Engineer: The target is the alpha subunit of sulfopyruvate decarboxylase from Nitrospirota: MIESDVFVQALENLGVNFFTGVPDSLLGGIIEELLTRKLYTPAVREDEAVAMAAGAYMAGKVSAVLMQNSGLGTALNTLISLNMIYRQPCILLVSWRGFEGKDAPEHLVMGETMPQLLDTMRIPHRTLSEPTMMDDLRWVGQTVMKQRIPVALLIKKGIIKGLHP

The starting minibinder is: NKLDRYRRFIKQFIEIVRDGDFSTTTLRAFARGAISVIKENIKESNGDDDEKKKFKELADEFMDAVDKKLS

Computed backbone of the complex, before any changes:
Amino acid sequence: MIESDVFVQALENLGVNFFTGVPDSLLGGIIEELLTRKLYTPAVREDEAVAMAAGAYMAGKVSAVLMQNSGLGTALNTLISLNMIYRQPCILLVSWRGFEGKDAPEHLVMGETMPQLLDTMRIPHRTLSEPTMMDDLRWVGQTVMKQRIPVALLIKKGIIKGLHP
Amino acid sequence: NKLDRYRRFIKQFIEIVRDGDFSTTTLRAFARGAISVIKENIKESNGDDDEKKKFKELADEFMDAVDKKLS
């Protein structure tokens, strides 16, 4: 498992300096670390979050947005009609709920279909792997900066050490 | 130079807001993201009152553009 502080530090080292999003339990450790570093600006909805990330980018930040995969549905119109078409990029840190059908029932359909949704939206994406974490993060950072569109990093359960109740 | 960069992004923002057909939620969130960065720069200024004032003027100009689109 990747430690949350190691993950967040690696993102900061790549120049990511504005974080927003909607909480998910699989991202809890990342969110706690961001709060400790005073880097997290919470949003109520995922469409709000990606719009906020666009504004922060215009003002000179490199933005990441945290959400669960169902949030892609909430953000879909904004991602296409603002972030994509006007080249206001952000890194999407997306928890993969429902991966391999292993989650609560409400996550099963999006868990199965998320990669196809991202492909339809023309959002480049990569699944985070512990052995290749730095390569995965460099790819995301380089792709988001070069292409100036949203780029997604997909985070499976058990990859990042989270908070345990 | 920071101020010149912010003047350029205000122009870009106004163009996007004028040409786009965004919901009120999207427009306000877009503006809020930019404003939060401007406010951060105001707090991080080294006590230069002229720089702080110019950032505040840019924030006001930015919010005027948002308000006109929403009205």

Where do they meet?

Analyst: On a mostly helical target surface. Binder Phe30 lies against target Ala54, Gly55, Met58 and Leu82, while binder Arg32 and Glu40 form salt bridges with target Glu48 and Lys61. All structures and binding outcomes here are computed, not measured.

Engineer: What about changing the binder's phenylalanine 13 to isoleucine and glycine 20 to alanine?

Analyst: A predicted loss. Ile13 still meets target Met58, and Ala20 settles against target Tyr86, so the contacts leave the drop unexplained.

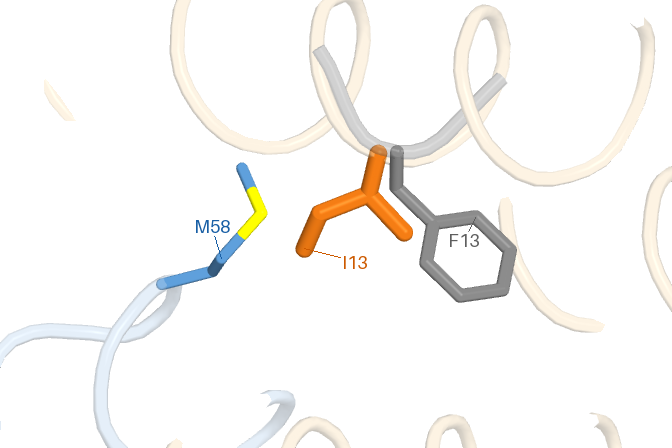
Phenylalanine 13 to isoleucine beside target Met58, with old side chains gray, new ones orange and target residues blue. These views use one predicted model apiece and draw its polar contacts as dashes; only those that persist from model to model count as bonds in the text.

Engineer: Arginine 32 to glutamine and glycine 33 to valine?

Analyst: This candidate underperforms in silico. Val33 reaches target Phe18, Met52 and Ala56, but neutral Gln32 gives up the bridge to target Glu48, and binder Glu40 loses its bridge too.

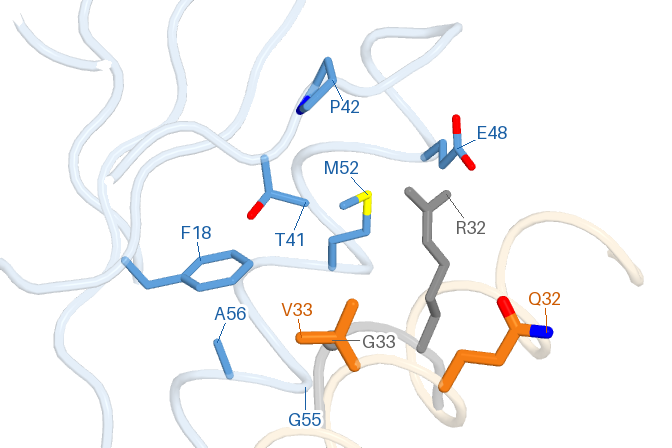
Valine 33 and glutamine 32 near target Glu48 and Met52.

Engineer: Phenylalanine 13 to methionine, arginine 32 to histidine, valine 37 to isoleucine and glutamate 40 to tyrosine?

Analyst: The set is predicted to diminish binding. Ile37 adds target Phe18, but both salt bridges vanish, which probably costs more.

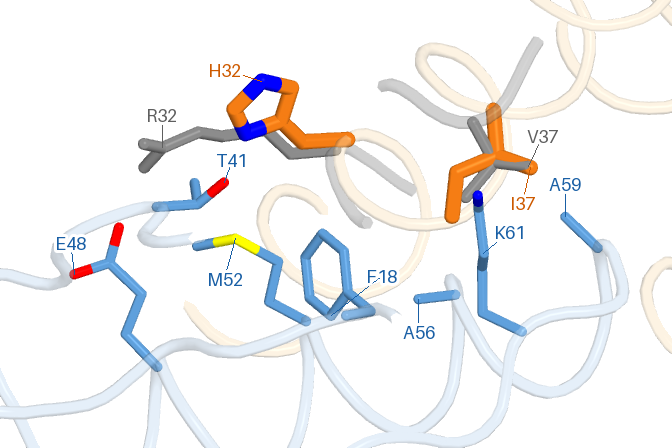
Isoleucine 37 and histidine 32 near target Phe18 and Glu48.

Engineer: Phenylalanine 22 to histidine, alanine 29 to valine, phenylalanine 30 to arginine and glutamate 40 to alanine?

Analyst: A large predicted loss, with no reliable docking. Putting charged arginine into Phe30's nonpolar site is one plausible cause.

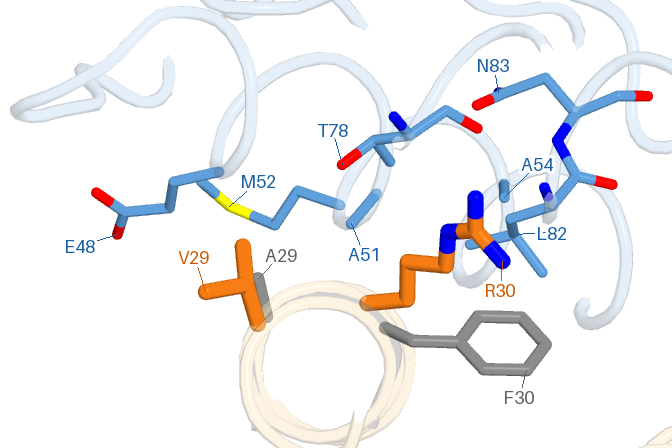
Arginine 30 and valine 29, overlaid on the earlier pose, near target Glu48 and Leu82.

Engineer: Phenylalanine 22 to tyrosine, alanine 29 to tryptophan and arginine 32 to lysine?

Analyst: These are expected to reduce affinity sharply. Yet Lys32 keeps the bridge, Tyr22 hydrogen-bonds to target Ser81's backbone, and Trp29 adds target Asp47 and Ala51. Binder Phe13 leaves target Met58, so the bulky tryptophan may be displacing the binder.

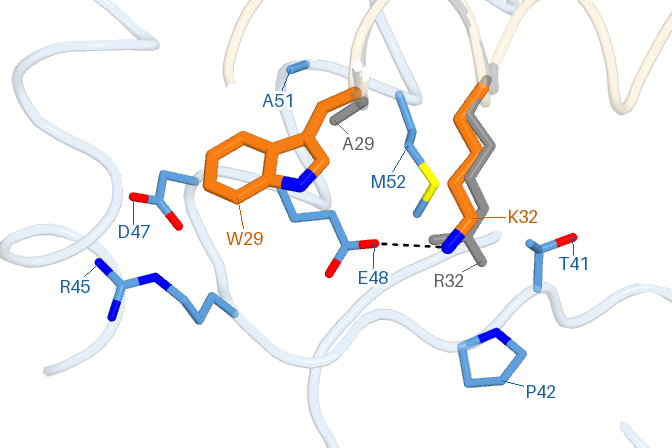
Tryptophan 29 and lysine 32 near target Asp47 and Glu48.

Engineer: Glutamine 12 to isoleucine, aspartate 19 to tryptophan and glycine 33 to leucine?

Analyst: The candidate underperforms badly in silico, and its placement is uncertain. Gly33 faces target Met52, Gly55 and Ala56, where leucine may not fit.

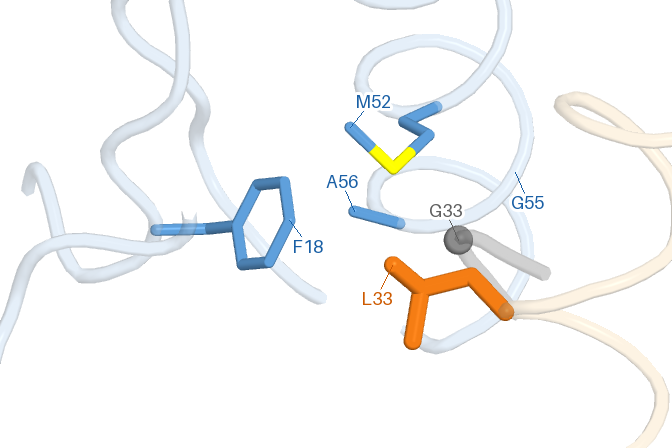
Glycine 33 to leucine near target Met52, Gly55 and Ala56.

Engineer: Phenylalanine 30 to leucine and valine 37 to isoleucine?

Analyst: The pair is expected to reduce affinity. Ile37 again reaches target Phe18, but the smaller Leu30 lets go of target Gly55 and Leu82.

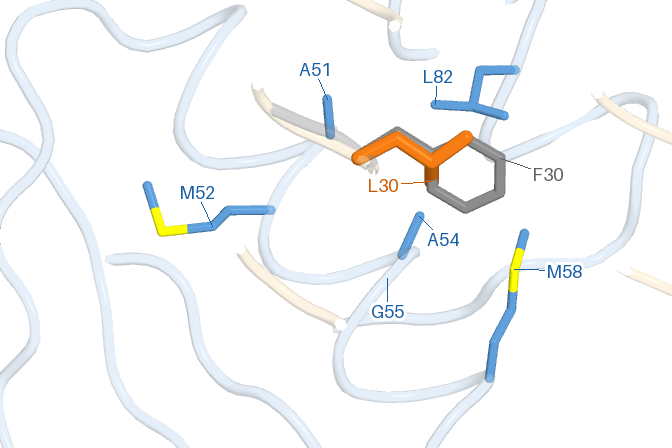
Phenylalanine 30 to leucine near target Gly55, Met58 and Leu82.

Engineer: Tyrosine 6 to leucine, phenylalanine 13 to leucine, isoleucine 16 to methionine and arginine 32 to phenylalanine?

Analyst: A predicted loss. Leu13 and Met16 keep their partners, but Leu6 falls away from target Ala59, and uncharged Phe32 cannot pair with target Glu48.

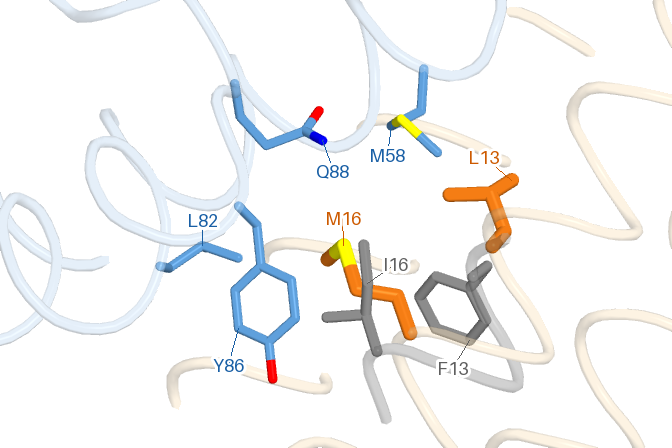
Methionine 16 and leucine 13 near target Met58 and Tyr86.

Engineer: Alanine 29 to glutamate and phenylalanine 30 to tyrosine?

Analyst: They are predicted to diminish binding. Tyr30 hydrogen-bonds to target Gln88, but Glu29 puts like charge beside target Glu48. Binder Phe13 and Phe22 also lose target Met58 and Tyr86, respectively.

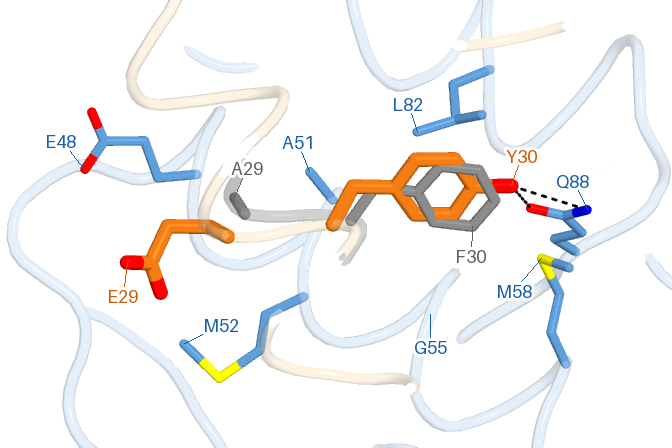
Tyrosine 30 and glutamate 29 near target Gln88 and Glu48.

Engineer: Alanine 29 to tyrosine, glycine 33 to methionine, alanine 34 to serine and valine 37 to glutamine?

Analyst: A steep predicted loss, without a dependable binding mode. Small residues facing the target helix all grow, so crowding seems likely.

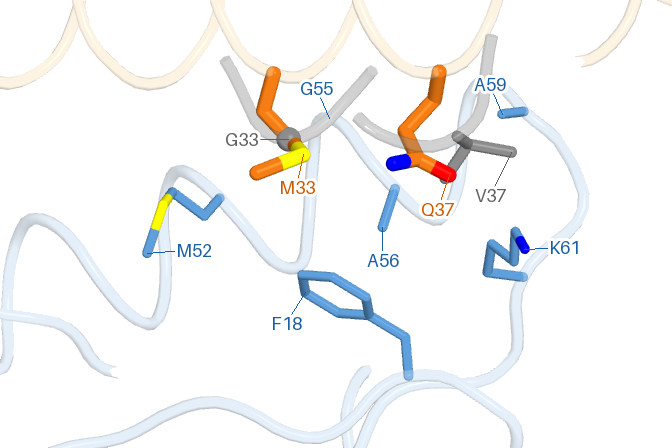
Glutamine 37 and methionine 33 near target Phe18 and Ala56.

Engineer: Isoleucine 16 to glutamine, phenylalanine 30 to tyrosine, glycine 33 to tyrosine and glutamate 40 to asparagine?

Analyst: This is expected to reduce affinity greatly, and no trustworthy arrangement emerges. Every candidate enlarging Gly33 so far fares worse, though always with other substitutions present.

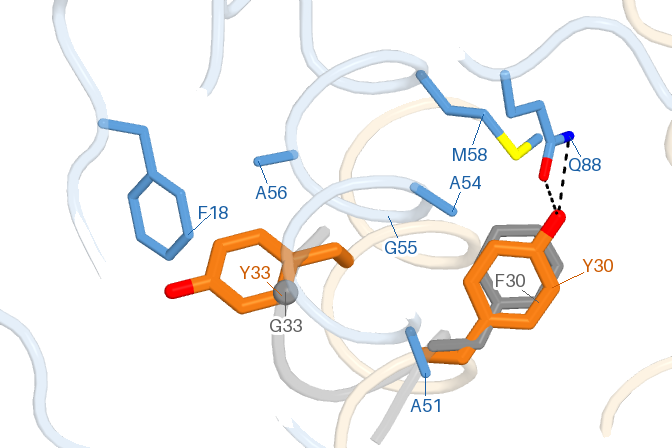
Tyrosines 30 and 33 near target Gly55 and Met58.

Engineer: Isoleucine 16 to serine and phenylalanine 30 to methionine?

Analyst: The pair underperforms in silico. Small, polar Ser16 abandons target Tyr86, while Met30 trades target Ala54, Gly55 and Met58 for Ala51, apparently thinning the hydrophobic contact.

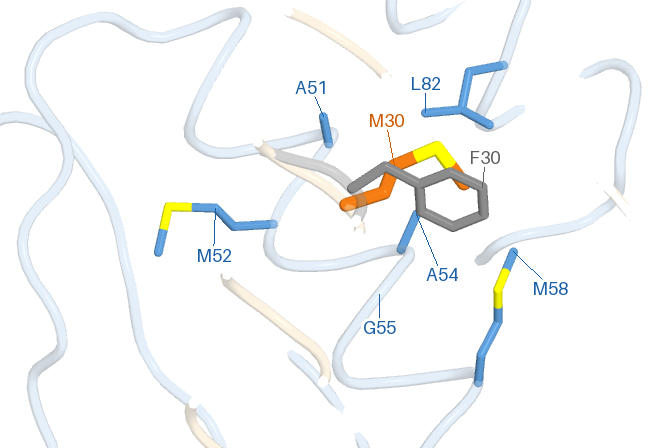
Phenylalanine 30 to methionine near target Ala51 and Leu82.

Engineer: Phenylalanine 13 to methionine and alanine 59 to isoleucine?

Analyst: A predicted gain, making this the running best. Met13 stays on target Met58, and binder Val37 picks up target Phe18. Binder Ile59, in the third helix, has no lasting target contact, so any effect is presumably indirect. Neither substitution can take sole credit.

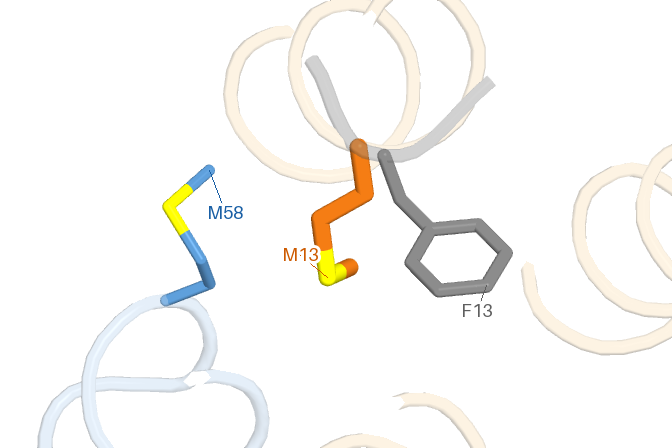
Phenylalanine 13 to methionine beside target Met58.

Engineer: On that design, phenylalanine 9 to arginine, isoleucine 16 to phenylalanine and arginine 32 to lysine?

Analyst: These are predicted to boost binding, and all carry forward. Phe16's broad ring extends beyond target Met58 and Tyr86 to Leu82 and Gln88, plausibly filling that patch better. Arg9 rests on target Ala59 and Gly60, and Lys32 preserves the bridge. Binder Asp21 gains a backbone hydrogen bond to target Tyr86, while binder Thr26 swaps its bond to target Thr78 for contact with Leu82.

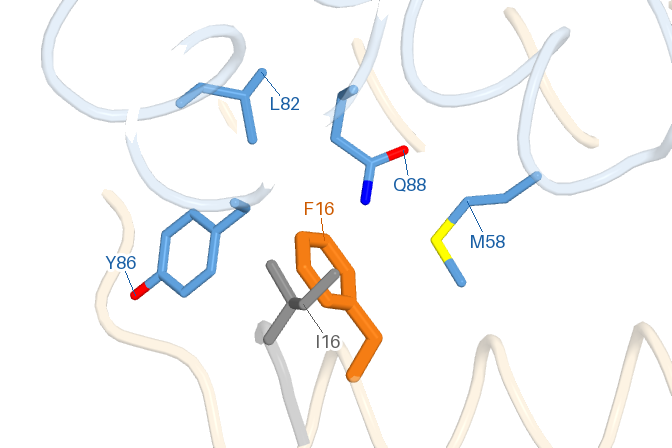
Isoleucine 16 to phenylalanine among target Met58, Leu82, Tyr86 and Gln88.

Engineer: Tyrosine 6 to methionine, leucine 27 to threonine, phenylalanine 30 to leucine and serine 71 to asparagine?

Analyst: Predicted binding is essentially unchanged, so the running best stays. Met6 touches target Ala59 in place of a hydrogen bond, and Leu30 exchanges target Ala54 and Met58 for Leu82. The other two sit off the interface.

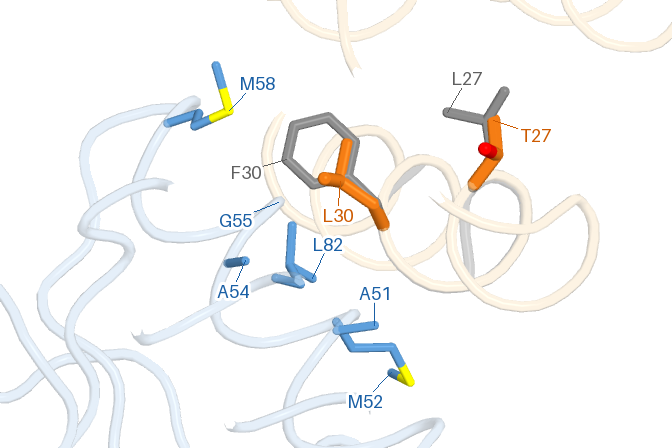
Leucine 30 and threonine 27, with target Gly55 and Leu82.

Engineer: Methionine 13 to tyrosine, glycine 20 to isoleucine, threonine 26 to isoleucine and lysine 32 to valine?

Analyst: The candidate underperforms heavily in silico. Val32 forfeits the bridge to target Glu48, and Ile26 moves from target Leu82 to Asp47. Tyr13 and binder Arg9 both lose target Ala59, suggesting a shifted first helix.

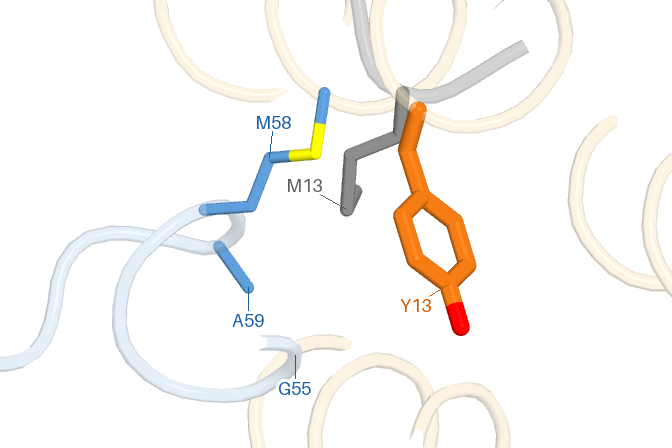
Methionine 13 to tyrosine near target Met58 and Ala59.

Engineer: Glutamine 12 to lysine, glycine 20 to alanine, phenylalanine 30 to leucine and alanine 31 to glycine?

Analyst: A large predicted loss. Leu30 remains engaged, but binder Arg9, Met13 and Phe16 each shed contact. Flexible Gly31 might destabilize the second helix, though that is not isolated.

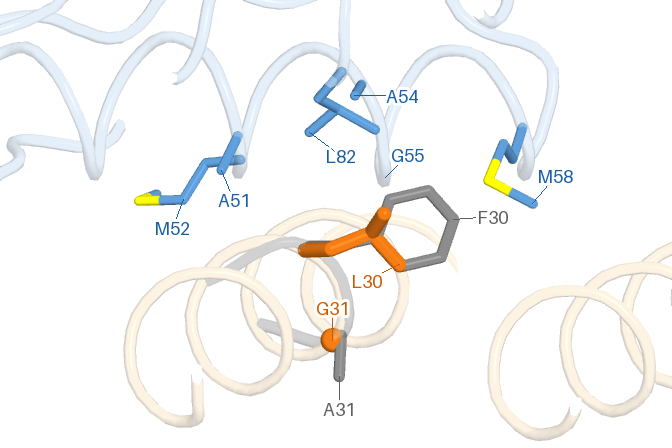
Leucine 30 and glycine 31, with target Gly55 and Met58.

Engineer: Tyrosine 6 to methionine, isoleucine 10 to alanine, glycine 20 to alanine and phenylalanine 22 to leucine?

Analyst: This set is expected to enhance affinity and becomes the running best. Ala20 leans on target Tyr86, which Leu22 releases while keeping target Leu82. Met6 only grazes the target, and Ala10 stays clear. The loop may fit better, but Ala20 also appears in losing candidates, so the cause is uncertain.

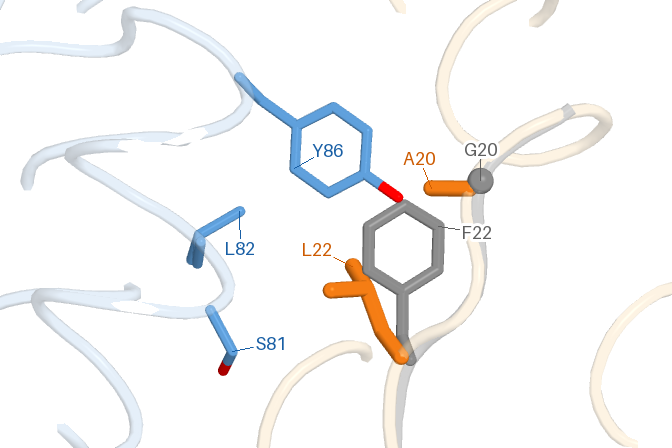
Leucine 22 and alanine 20 near target Leu82 and Tyr86.

Engineer: Which design is best overall?

Analyst: That last one, with a large predicted gain over the start and a confidently modelled interface: NKLDRMRRRAKQMIEFVRDADLSTTTLRAFAKGAISVIKENIKESNGDDDEKKKFKELIDEFMDAVDKKLS

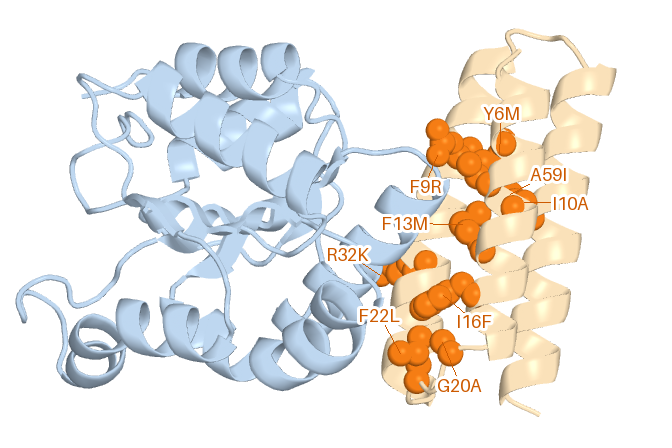
The final complex, target pale blue and binder pale orange, with side chains differing from the start as orange spheres.

Engineer: What does this target want from a binder?

Analyst: The predictions favor hydrophobic coverage of target Met58, Leu82 and Tyr86, supplied by binder Met13, Phe16, Ala20, Leu22 and Phe30, with binder Arg9 alongside target Ala59 and Gly60. Leucine at 30 is tolerated in one setting, but no candidate replacing that ring improves.

They also favor small binder residues at 29, 33 and 34 against the target helix, and a compact hydrophobe at 37 near target Phe18. Keep lysine or arginine at binder position 32 for target Glu48, and glutamate at 40 for target Lys61. Avoid bulk at 29 or 33, charge at 30, small polar residues at 16, and broken salt bridges. These lessons are inferences, since every candidate combines substitutions.